# A nanobody against a Micromonospora flavin reductase

We begin with a nanobody that, in its modelled complex, lay across the target using all three CDR loops and one face of its framework. The target was a flavin reductase from an unclassified Micromonospora, possibly just one domain of it.

Target sequence: MEPHRPLKPLWVCAGCGDPWPCAVARLLLRARHETDRVRLYVLLTAVFAQAARDLYTLNPYDTPRPHALFARFVDWSDPRFR

Starting design: QVQLQESGGGLVQAGGSLRLSCAASAAISSSYPMGWYRQAPGKERAAAAAAGRPGYVWAADSVKGRFTISRDNAKNTVYLQMNSLKPEDTAVYYCAALQTSSSTLVYWGQGTQVTVSS

Computed backbone of the complex, before any changes:
């Protein structure tokens, strides 16, 4: 039971239909890693890699540039911005 | 703004076939992936199939070999050919499009019911 989980390969939110990670997913992930934000950051880099693979497999030339995907999946979790 | 409208759902016996269509109200870039999601009663929404550029498709393991996604960009339409249908395929099927340009957005249709009787 994870209502705001990602639905691959488009990485849309199962609960609200927004691009994942949605606002609720971000809050839940930060709460679950309240005492280990570096671990969250590292986890999200692995998630970013999987999402990039899925999206580039469907569109190898016109998918958002890697830095834009990294910002979407990872930057919001940077432990320096508590 | 793009609106998506699904059609082609209905009641079919197990082993049968249906073809779903999803028409967009305006041209959608061929670079925007489109897909079919489904939600069975009491279950979470799940991905069934997706298509990006011509020749670049994906299908969930549960439907591989039975469902085929295709796009007709001239008609702004994506199709899902569903063969060898099983009662487990009973669900509301939703079309989605992922805008990947300057802002990431998802467009959803309202859904079409597919019911597979045993």
């Amino acid at each position: 039971m994870e209502p705001h989980r990602p639905l691959k390969p488009l990485w849309v939110c199962a609960g609200c239909g927004d691009p994942w990670p949605c606002a609720v997913a971000r809050l839940l992930l930060r709460a679950r890693h309240e005492t280990d934000r570096v671990r969250l950051y590292v986890l999200l880099t692995a998630v970013f890699a999987q999402a990039a693979r899925d999206l580039y497999t469907l569109n190898p030339y016109d998918t958002p540039r890697p830095h834009a995907l990294f910002a979407r999946f990872v930057d919001w979790s940077d432990p320096r911005f508590r | 703004q793009v609106q998506l409208q699904e059609s082609g759902g209905g009641l079919v016996q197990a082993g049968g076939s249906l073809r779903l269509s999803c028409a967009a109200s305006a041209a959608i870039s061929s670079s925007y992936p489109m897909g079919w999601y489904r939600q069975a009663p009491g279950k979470e929404r799940a991905a069934a199939a997706a298509a990006g550029r011509p020749g670049y498709v994906w299908a969930a393991d549960s439907v591989k070999g039975r469902f085929t996604i295709s796009r007709d960009n001239a008609k702004n339409t994506v199709y899902l050919q569903m063969n060898s249908l099983k009662p487990e395929d009973t669900a509301v099927y939703y079309c989605a499009a992922l805008q990947t340009s300057s802002s990431t957005l998802v467009y959803w249709g309202q859904g079409t019911q597919v019911t597979v009787s045993s």

Every structure here, and every verdict on whether a change helped, hurt or preserved binding, came from computation rather than measurement. Residues are numbered sequentially along each chain, not by an antibody scheme.

The binder's framework residues Tyr37, Arg45 and Trp108 covered the target's Leu7, Leu10, Val12 and Gly17. Binder Pro33 and Leu98 also met Leu10, while Thr104 and Val106 rested on target Pro19. CDR2 ran along the target's Leu58 to Asp62. Each design was compared with the best so far, which we will call the template.

## p.Arg53Ser

Carrying p.Arg53Ser, the binder was predicted to bind better than the starting design. In CDR2, Arg53 had formed a salt bridge with target Asp62 and leaned on Asn59. Serine gave up the bridge, kept the main-chain hydrogen bond to Leu58 and hydrogen-bonded to Asn59. A short polar side chain apparently suited this spot better than a long charged one. This design became the template.

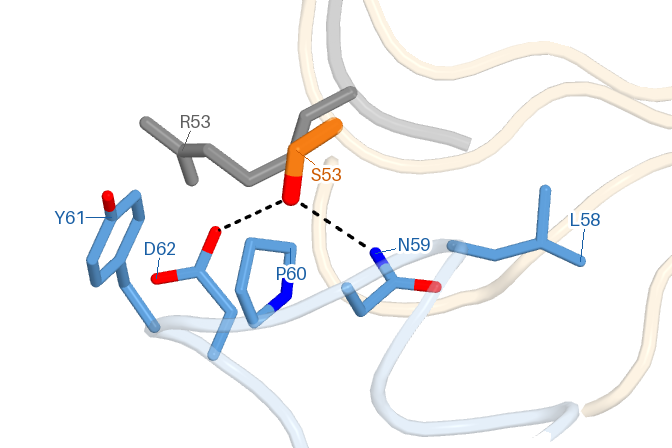
Here is p.Arg53Ser beside target Leu58, Asn59 and Asp62, with the old side chain gray, the new one orange and the target's residues blue. In every panel, a dashed line is a polar contact in that particular model; the discussion ignores those that don't recur across predictions.

## p.Gly35Trp + p.Thr100Gly

For p.Gly35Trp + p.Thr100Gly, the prediction was a large loss of affinity. In CDR1, Gly35 had only grazed target Leu10, and in CDR3, Thr100 had rested on Pro64. The new binder could not be placed reliably. Tryptophan may have crowded the interface, or glycine may have loosened the loop.

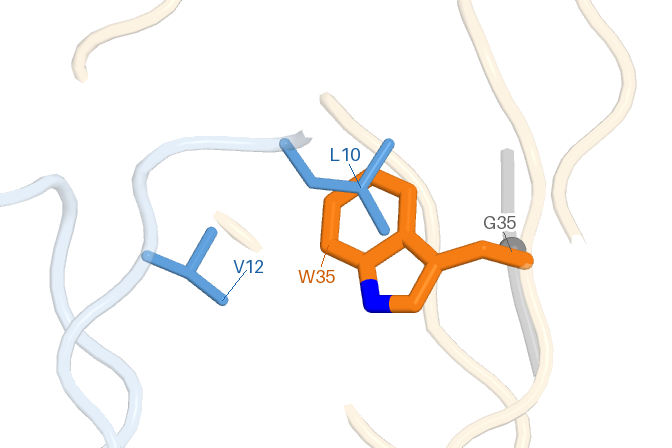
The change p.Gly35Trp is shown with target Leu10 and Val12.

## p.Ser53Arg + p.Tyr56Arg

Once the binder acquired p.Ser53Arg + p.Tyr56Arg, the complex was expected to be less stable. Arg53 traded the hydrogen bond to target Asn59 for its old salt bridge, undoing the earlier gain. Arg56, also in CDR2, lay against target Leu58 and Pro60 as tyrosine had, and added a hydrogen bond to Thr57's backbone.

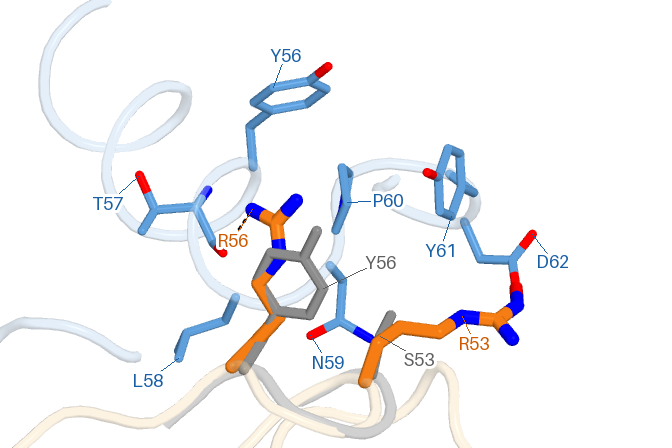
The changes p.Ser53Arg + p.Tyr56Arg appear with the target's Thr57 to Asp62.

## p.Tyr32Gln + p.Tyr56Arg + p.Val106Thr

Swapped into the template, p.Tyr32Gln + p.Tyr56Arg + p.Val106Thr impaired predicted binding. In CDR1, Gln32 stayed as peripheral as tyrosine had been. Arg56 again reached target Thr57, and Thr106 kept valine's contacts with Val12 and Pro19 while bonding to Gly17's backbone. The extra hydrogen bonds did not pay, perhaps because polar groups now sat on greasy surfaces.

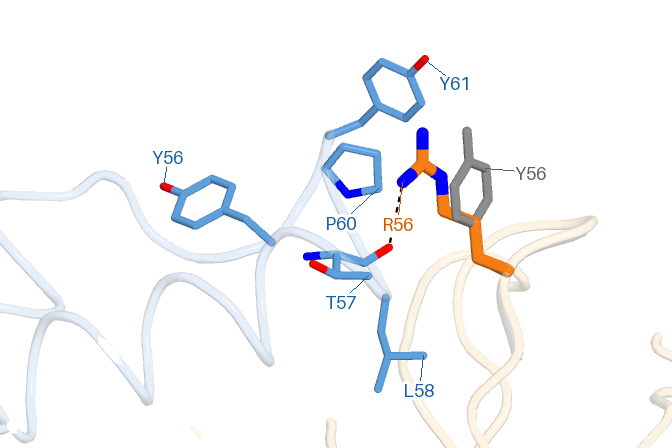
This view shows p.Tyr56Arg near target Thr57, Leu58 and Pro60.

## p.Ser31Arg + p.Leu98Ile

The computed effect of p.Ser31Arg + p.Leu98Ile on binding was strongly unfavorable. In CDR1, Arg31 touched target Asp62 as serine had, forming no salt bridge, and its backbone bonded to Asn59. In CDR3, Ile98 still met Leu10. Such similar contacts do not explain the drop.

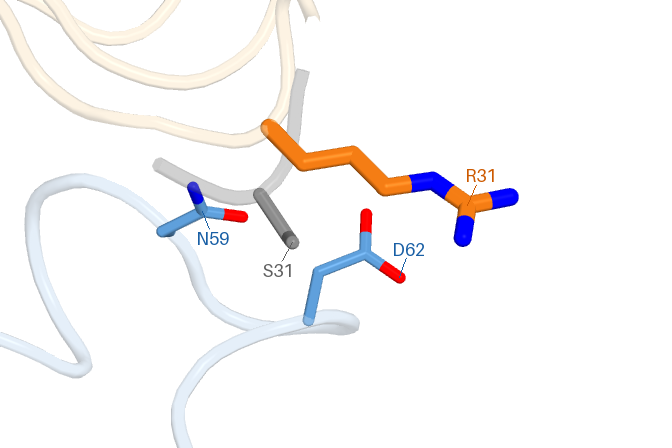
We see p.Ser31Arg next to target Asn59 and Asp62.

## p.Ser53His

With p.Ser53His in place, the target was predicted to be engaged far worse than by the template. Serine had hydrogen-bonded to target Leu58 and Asn59, whereas histidine left no dependable binding arrangement. This change came alone, so the cost was its own. A rigid ring probably fitted poorly where serine nestled and flexible arginine could bend away.

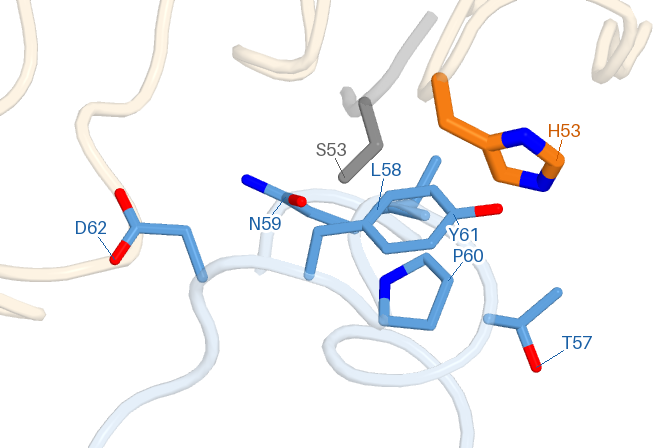
The change p.Ser53His is drawn against the target's Thr57 to Asp62.

## p.Pro33Gly + p.Leu98Arg

Carrying p.Pro33Gly + p.Leu98Arg, the binder was severely impaired in modelled binding. Both original residues had pressed on target Leu10, and without them the docking became uncertain. Removing a ring and bringing a charge up to a leucine could each have spoiled this hydrophobic patch.

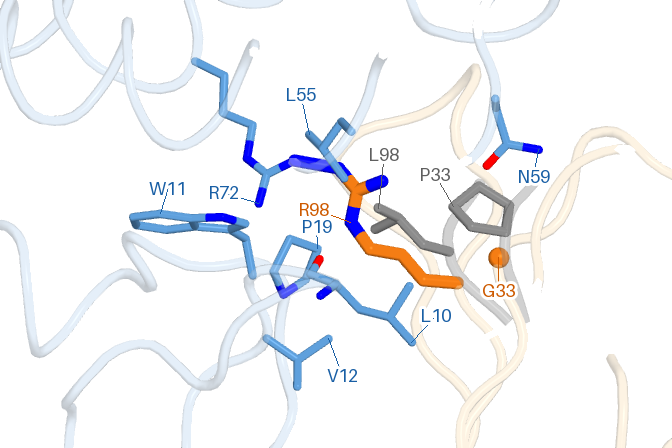
Here p.Pro33Gly + p.Leu98Arg appear with target Leu10, Val12 and Leu55.

## p.Tyr32Phe

For p.Tyr32Phe, the prediction was essentially no change in affinity. Tyrosine had just brushed target Asn59, and phenylalanine made no lasting contact. The hydroxyl seemed dispensable, and the template stayed as it was.

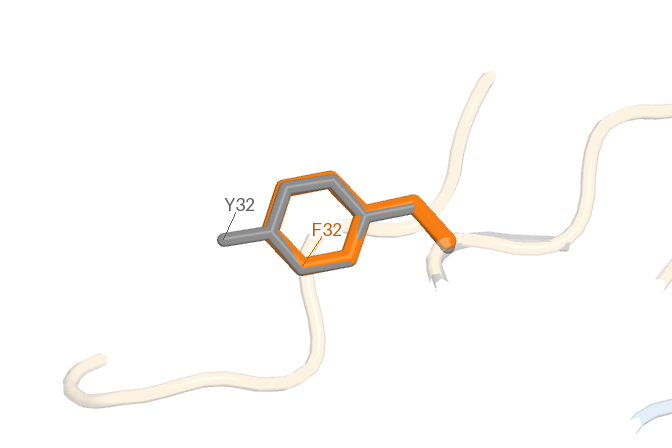
The change p.Tyr32Phe is shown with no target residue close enough to draw.

## p.Tyr32Leu + p.Ser53Ala

With the binder given p.Tyr32Leu + p.Ser53Ala, the modelled complex was much less stable. Leu32 stayed clear of the target, and neighboring Ser31 lost touch with target Asp62. Ala53 kept the main-chain bond to Leu58 but could only rest against Asn59. The missing serine hydroxyl may have mattered, as may the loss of an aromatic ring supporting CDR1.

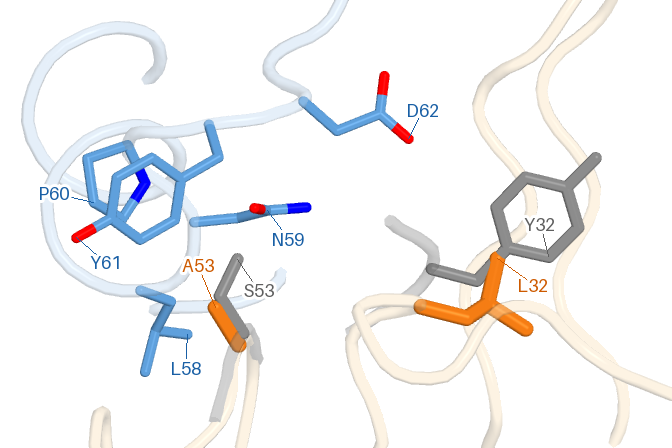
This view shows p.Tyr32Leu + p.Ser53Ala with target Leu58, Asn59 and Asp62.

## p.Gly35Asp + p.Ser101Trp + p.Val106Ala

Introduced into the template, p.Gly35Asp + p.Ser101Trp + p.Val106Ala sharply weakened predicted binding. No convincing complex emerged. Aspartate put a charge where glycine had skimmed target Leu10, and alanine shortened the side chain that had covered Val12 and Pro19. Tryptophan added bulk where CDR3 had made no steady contact. Any of these could have been responsible.

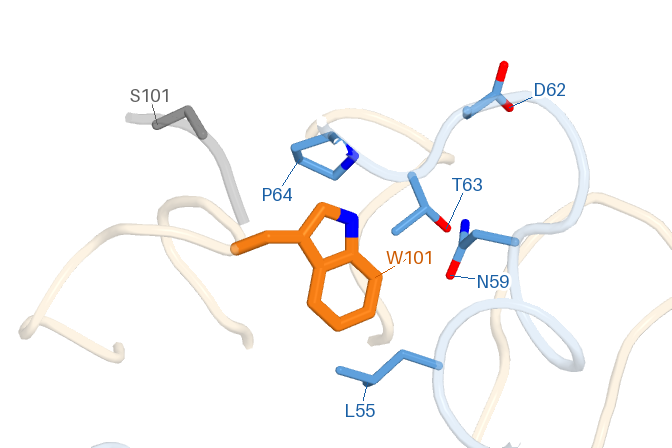
The change p.Ser101Trp is laid onto the template's pose, near target Asp62, Thr63 and Pro64.

## p.Pro33Ile + p.Thr100Pro

The predicted effect of p.Pro33Ile + p.Thr100Pro was heavily unfavorable. Ile33 reached beyond target Leu10 to Leu55, Leu58 and Asn59. Pro100 sat on Leu55 instead of Pro64, with a backbone hydrogen bond to Arg72. Meanwhile, binder Thr104 came off target Pro19, so the new contacts may have come at the price of a displaced CDR3.

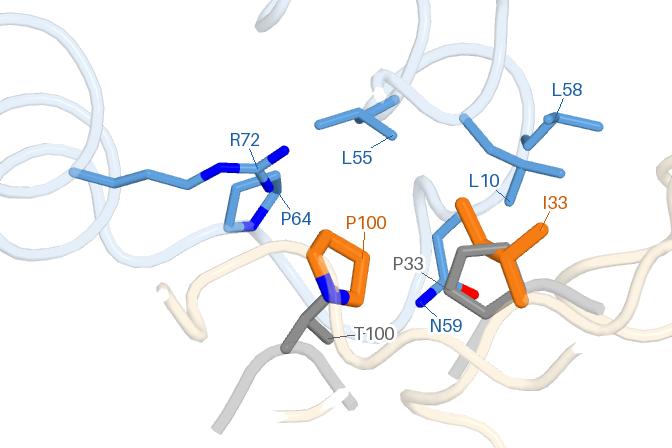
We see p.Pro33Ile + p.Thr100Pro among target Leu10, Leu55, Leu58 and Arg72.

## p.Tyr56Asn + p.Thr100Ile + p.Val106Arg

With p.Tyr56Asn + p.Thr100Ile + p.Val106Arg in place, computed engagement of the target was far poorer, and the binder's position was unresolved. The original residues had covered target Leu58 and Pro60, Pro64, and Val12 and Pro19, respectively. Asparagine and arginine were plausibly poor partners for those nonpolar surfaces, though no change was tested separately.

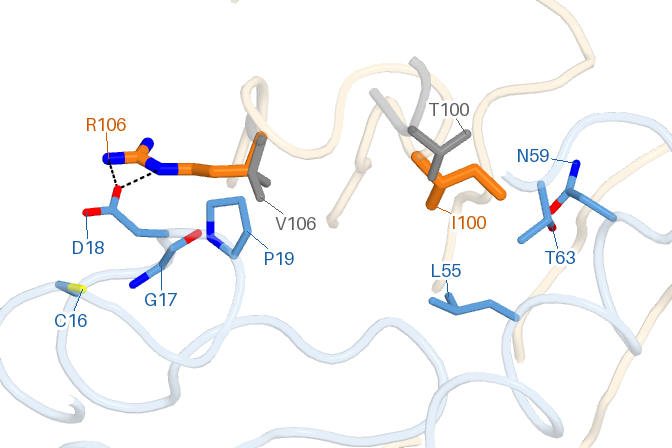
The changes p.Thr100Ile + p.Val106Arg appear with target Gly17, Pro19, Leu55 and Asn59.

## p.Pro33Ile + p.Leu98Thr + p.Thr100Gly

Carrying p.Pro33Ile + p.Leu98Thr + p.Thr100Gly, the binder was expected to bind much more weakly. Ile33 again spread toward target Leu55, Leu58 and Asn59. Thr98 still met Leu10, with less hydrocarbon to offer, and Gly100 left Pro64 and hardly reached Leu55. Binder Thr104 again lost Pro19, casting suspicion on the isoleucine shared with the earlier design.

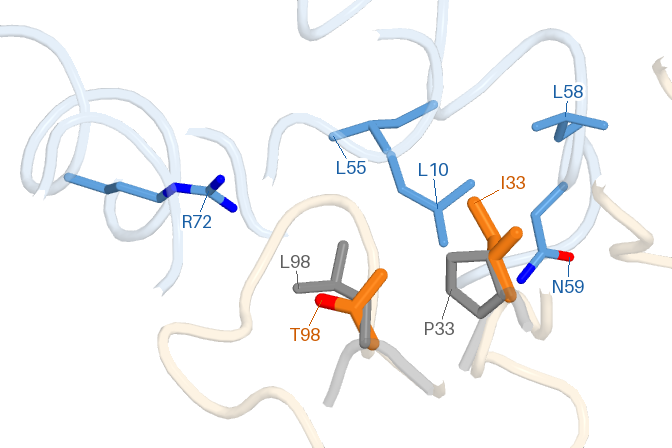
Here p.Pro33Ile + p.Leu98Thr are drawn with target Leu10, Leu55, Leu58 and Asn59.

## p.Gly35Val + p.Ser53Asn

For p.Gly35Val + p.Ser53Asn, the forecast was roughly unchanged affinity. Val35 settled onto target Leu10, while Asn53 kept the main-chain bond to Leu58 but not the bond to Asn59. The binder shifted: its Pro54 gained target Pro60 and Tyr61, while its Pro33 lost Leu10 and its Tyr37 lost Val12. Gains and losses seemed to cancel, and the template was retained.

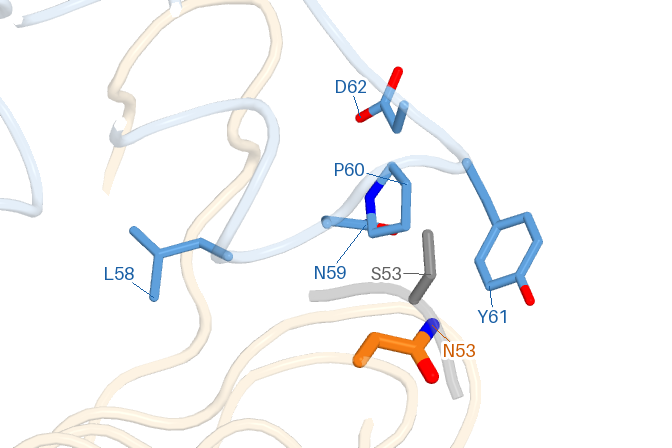
This view shows p.Ser53Asn beside target Leu58, Asn59 and Pro60.

## p.Pro54Glu + p.Thr104Pro

When the binder took on p.Pro54Glu + p.Thr104Pro, the complex was predicted to be more stable. In CDR2, Pro54 had made no steady contact, but glutamate lay against target Pro60 and Tyr61. Pro104 met Pro19 and Arg72 as threonine had, perhaps stiffening CDR3. Elsewhere, binder Pro33 moved from Leu10 to Leu58 and Asn59, and Tyr56 let go of Pro60. The credit could not be divided, and both changes entered the template.

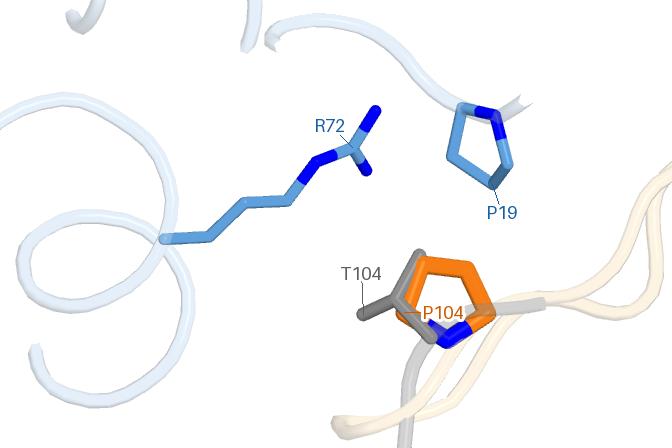
The change p.Thr104Pro is shown with target Pro19 and Arg72.

## p.Gly52Met + p.Ser53Ile + p.Leu105Phe

Placed in the new template, p.Gly52Met + p.Ser53Ile + p.Leu105Phe greatly reduced predicted binding. Gly52 and Leu105 had lightly touched target Leu58 and Pro19, respectively, and Ser53 had hydrogen-bonded to Leu58's backbone. With all three enlarged, no trustworthy placement was found. Crowding where CDR2 hugged the target was one likely cause.

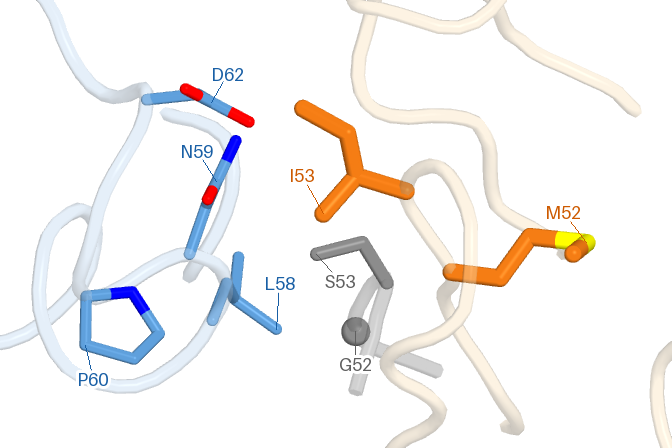
We see p.Gly52Met + p.Ser53Ile near target Leu58, Asn59 and Asp62.

## p.Trp58His + p.Thr100Pro + p.Ser101Ala

The computed effect of p.Trp58His + p.Thr100Pro + p.Ser101Ala was favorable. In CDR2, His58 kept tryptophan's contact with target Pro9 using a smaller ring. Thr100 had been hydrogen-bonding to Asn59 in this template, and proline lay on Asp62 instead. Ala101, like serine, merely skirted Pro64, while binder Pro33 regained Leu10. Proline at 100 had fared badly alongside Ile33, so its value probably depended on its neighbors. All three changes were kept.

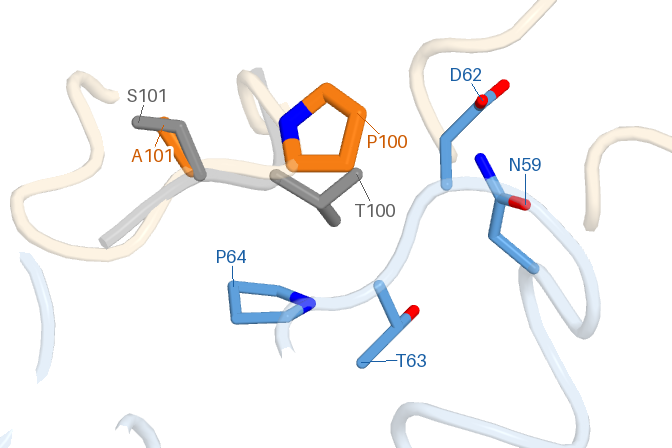
The changes p.Thr100Pro + p.Ser101Ala appear with target Asn59, Asp62 and Pro64.

## The final design

That last design was the best overall, with a confidently modelled interface and far better predicted binding than the start. It carried p.Arg53Ser + p.Pro54Glu + p.Trp58His + p.Thr100Pro + p.Ser101Ala + p.Thr104Pro.

Final sequence: QVQLQESGGGLVQAGGSLRLSCAASAAISSSYPMGWYRQAPGKERAAAAAAGSEGYVHAADSVKGRFTISRDNAKNTVYLQMNSLKPEDTAVYYCAALQPASSPLVYWGQGTQVTVSS

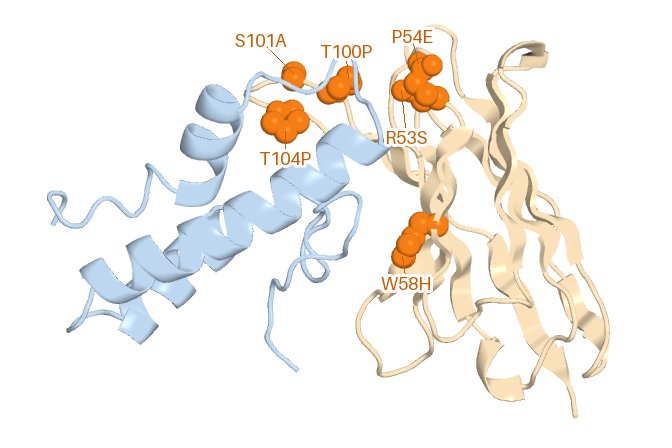
The whole final complex shows the target pale blue, the binder pale orange and the side chains that differ from the start as orange spheres.

## What this target wants

The predictions favored nonpolar cover for the target's Leu7, Leu10, Val12 and Pro19, supplied by binder Pro33, Tyr37, Leu98, Val106 and Trp108. Hydrogen bonds to the target's main chain, from binder Arg45 to Arg5 and Trp108 to Gly17, secured that side.

Along the target's Leu58 to Asp62, they favored a close backbone fit with a small polar residue at binder position 53. Serine there was the only gain traced to a single change, and asparagine was tolerated alongside Val35. Tyrosine at 56 and an aromatic ring at 32 were worth keeping. Glu54, His58, Ala101 and the prolines at 100 and 104 were favored as parts of combinations.

The predictions argued against histidine or arginine at 53. Less directly, since these came with other changes, they discouraged replacing Pro33 or Leu98, putting great bulk at 35, and placing charge at 35, 56 or 106. Above all, an extra contact or salt bridge was no guarantee of better predicted binding.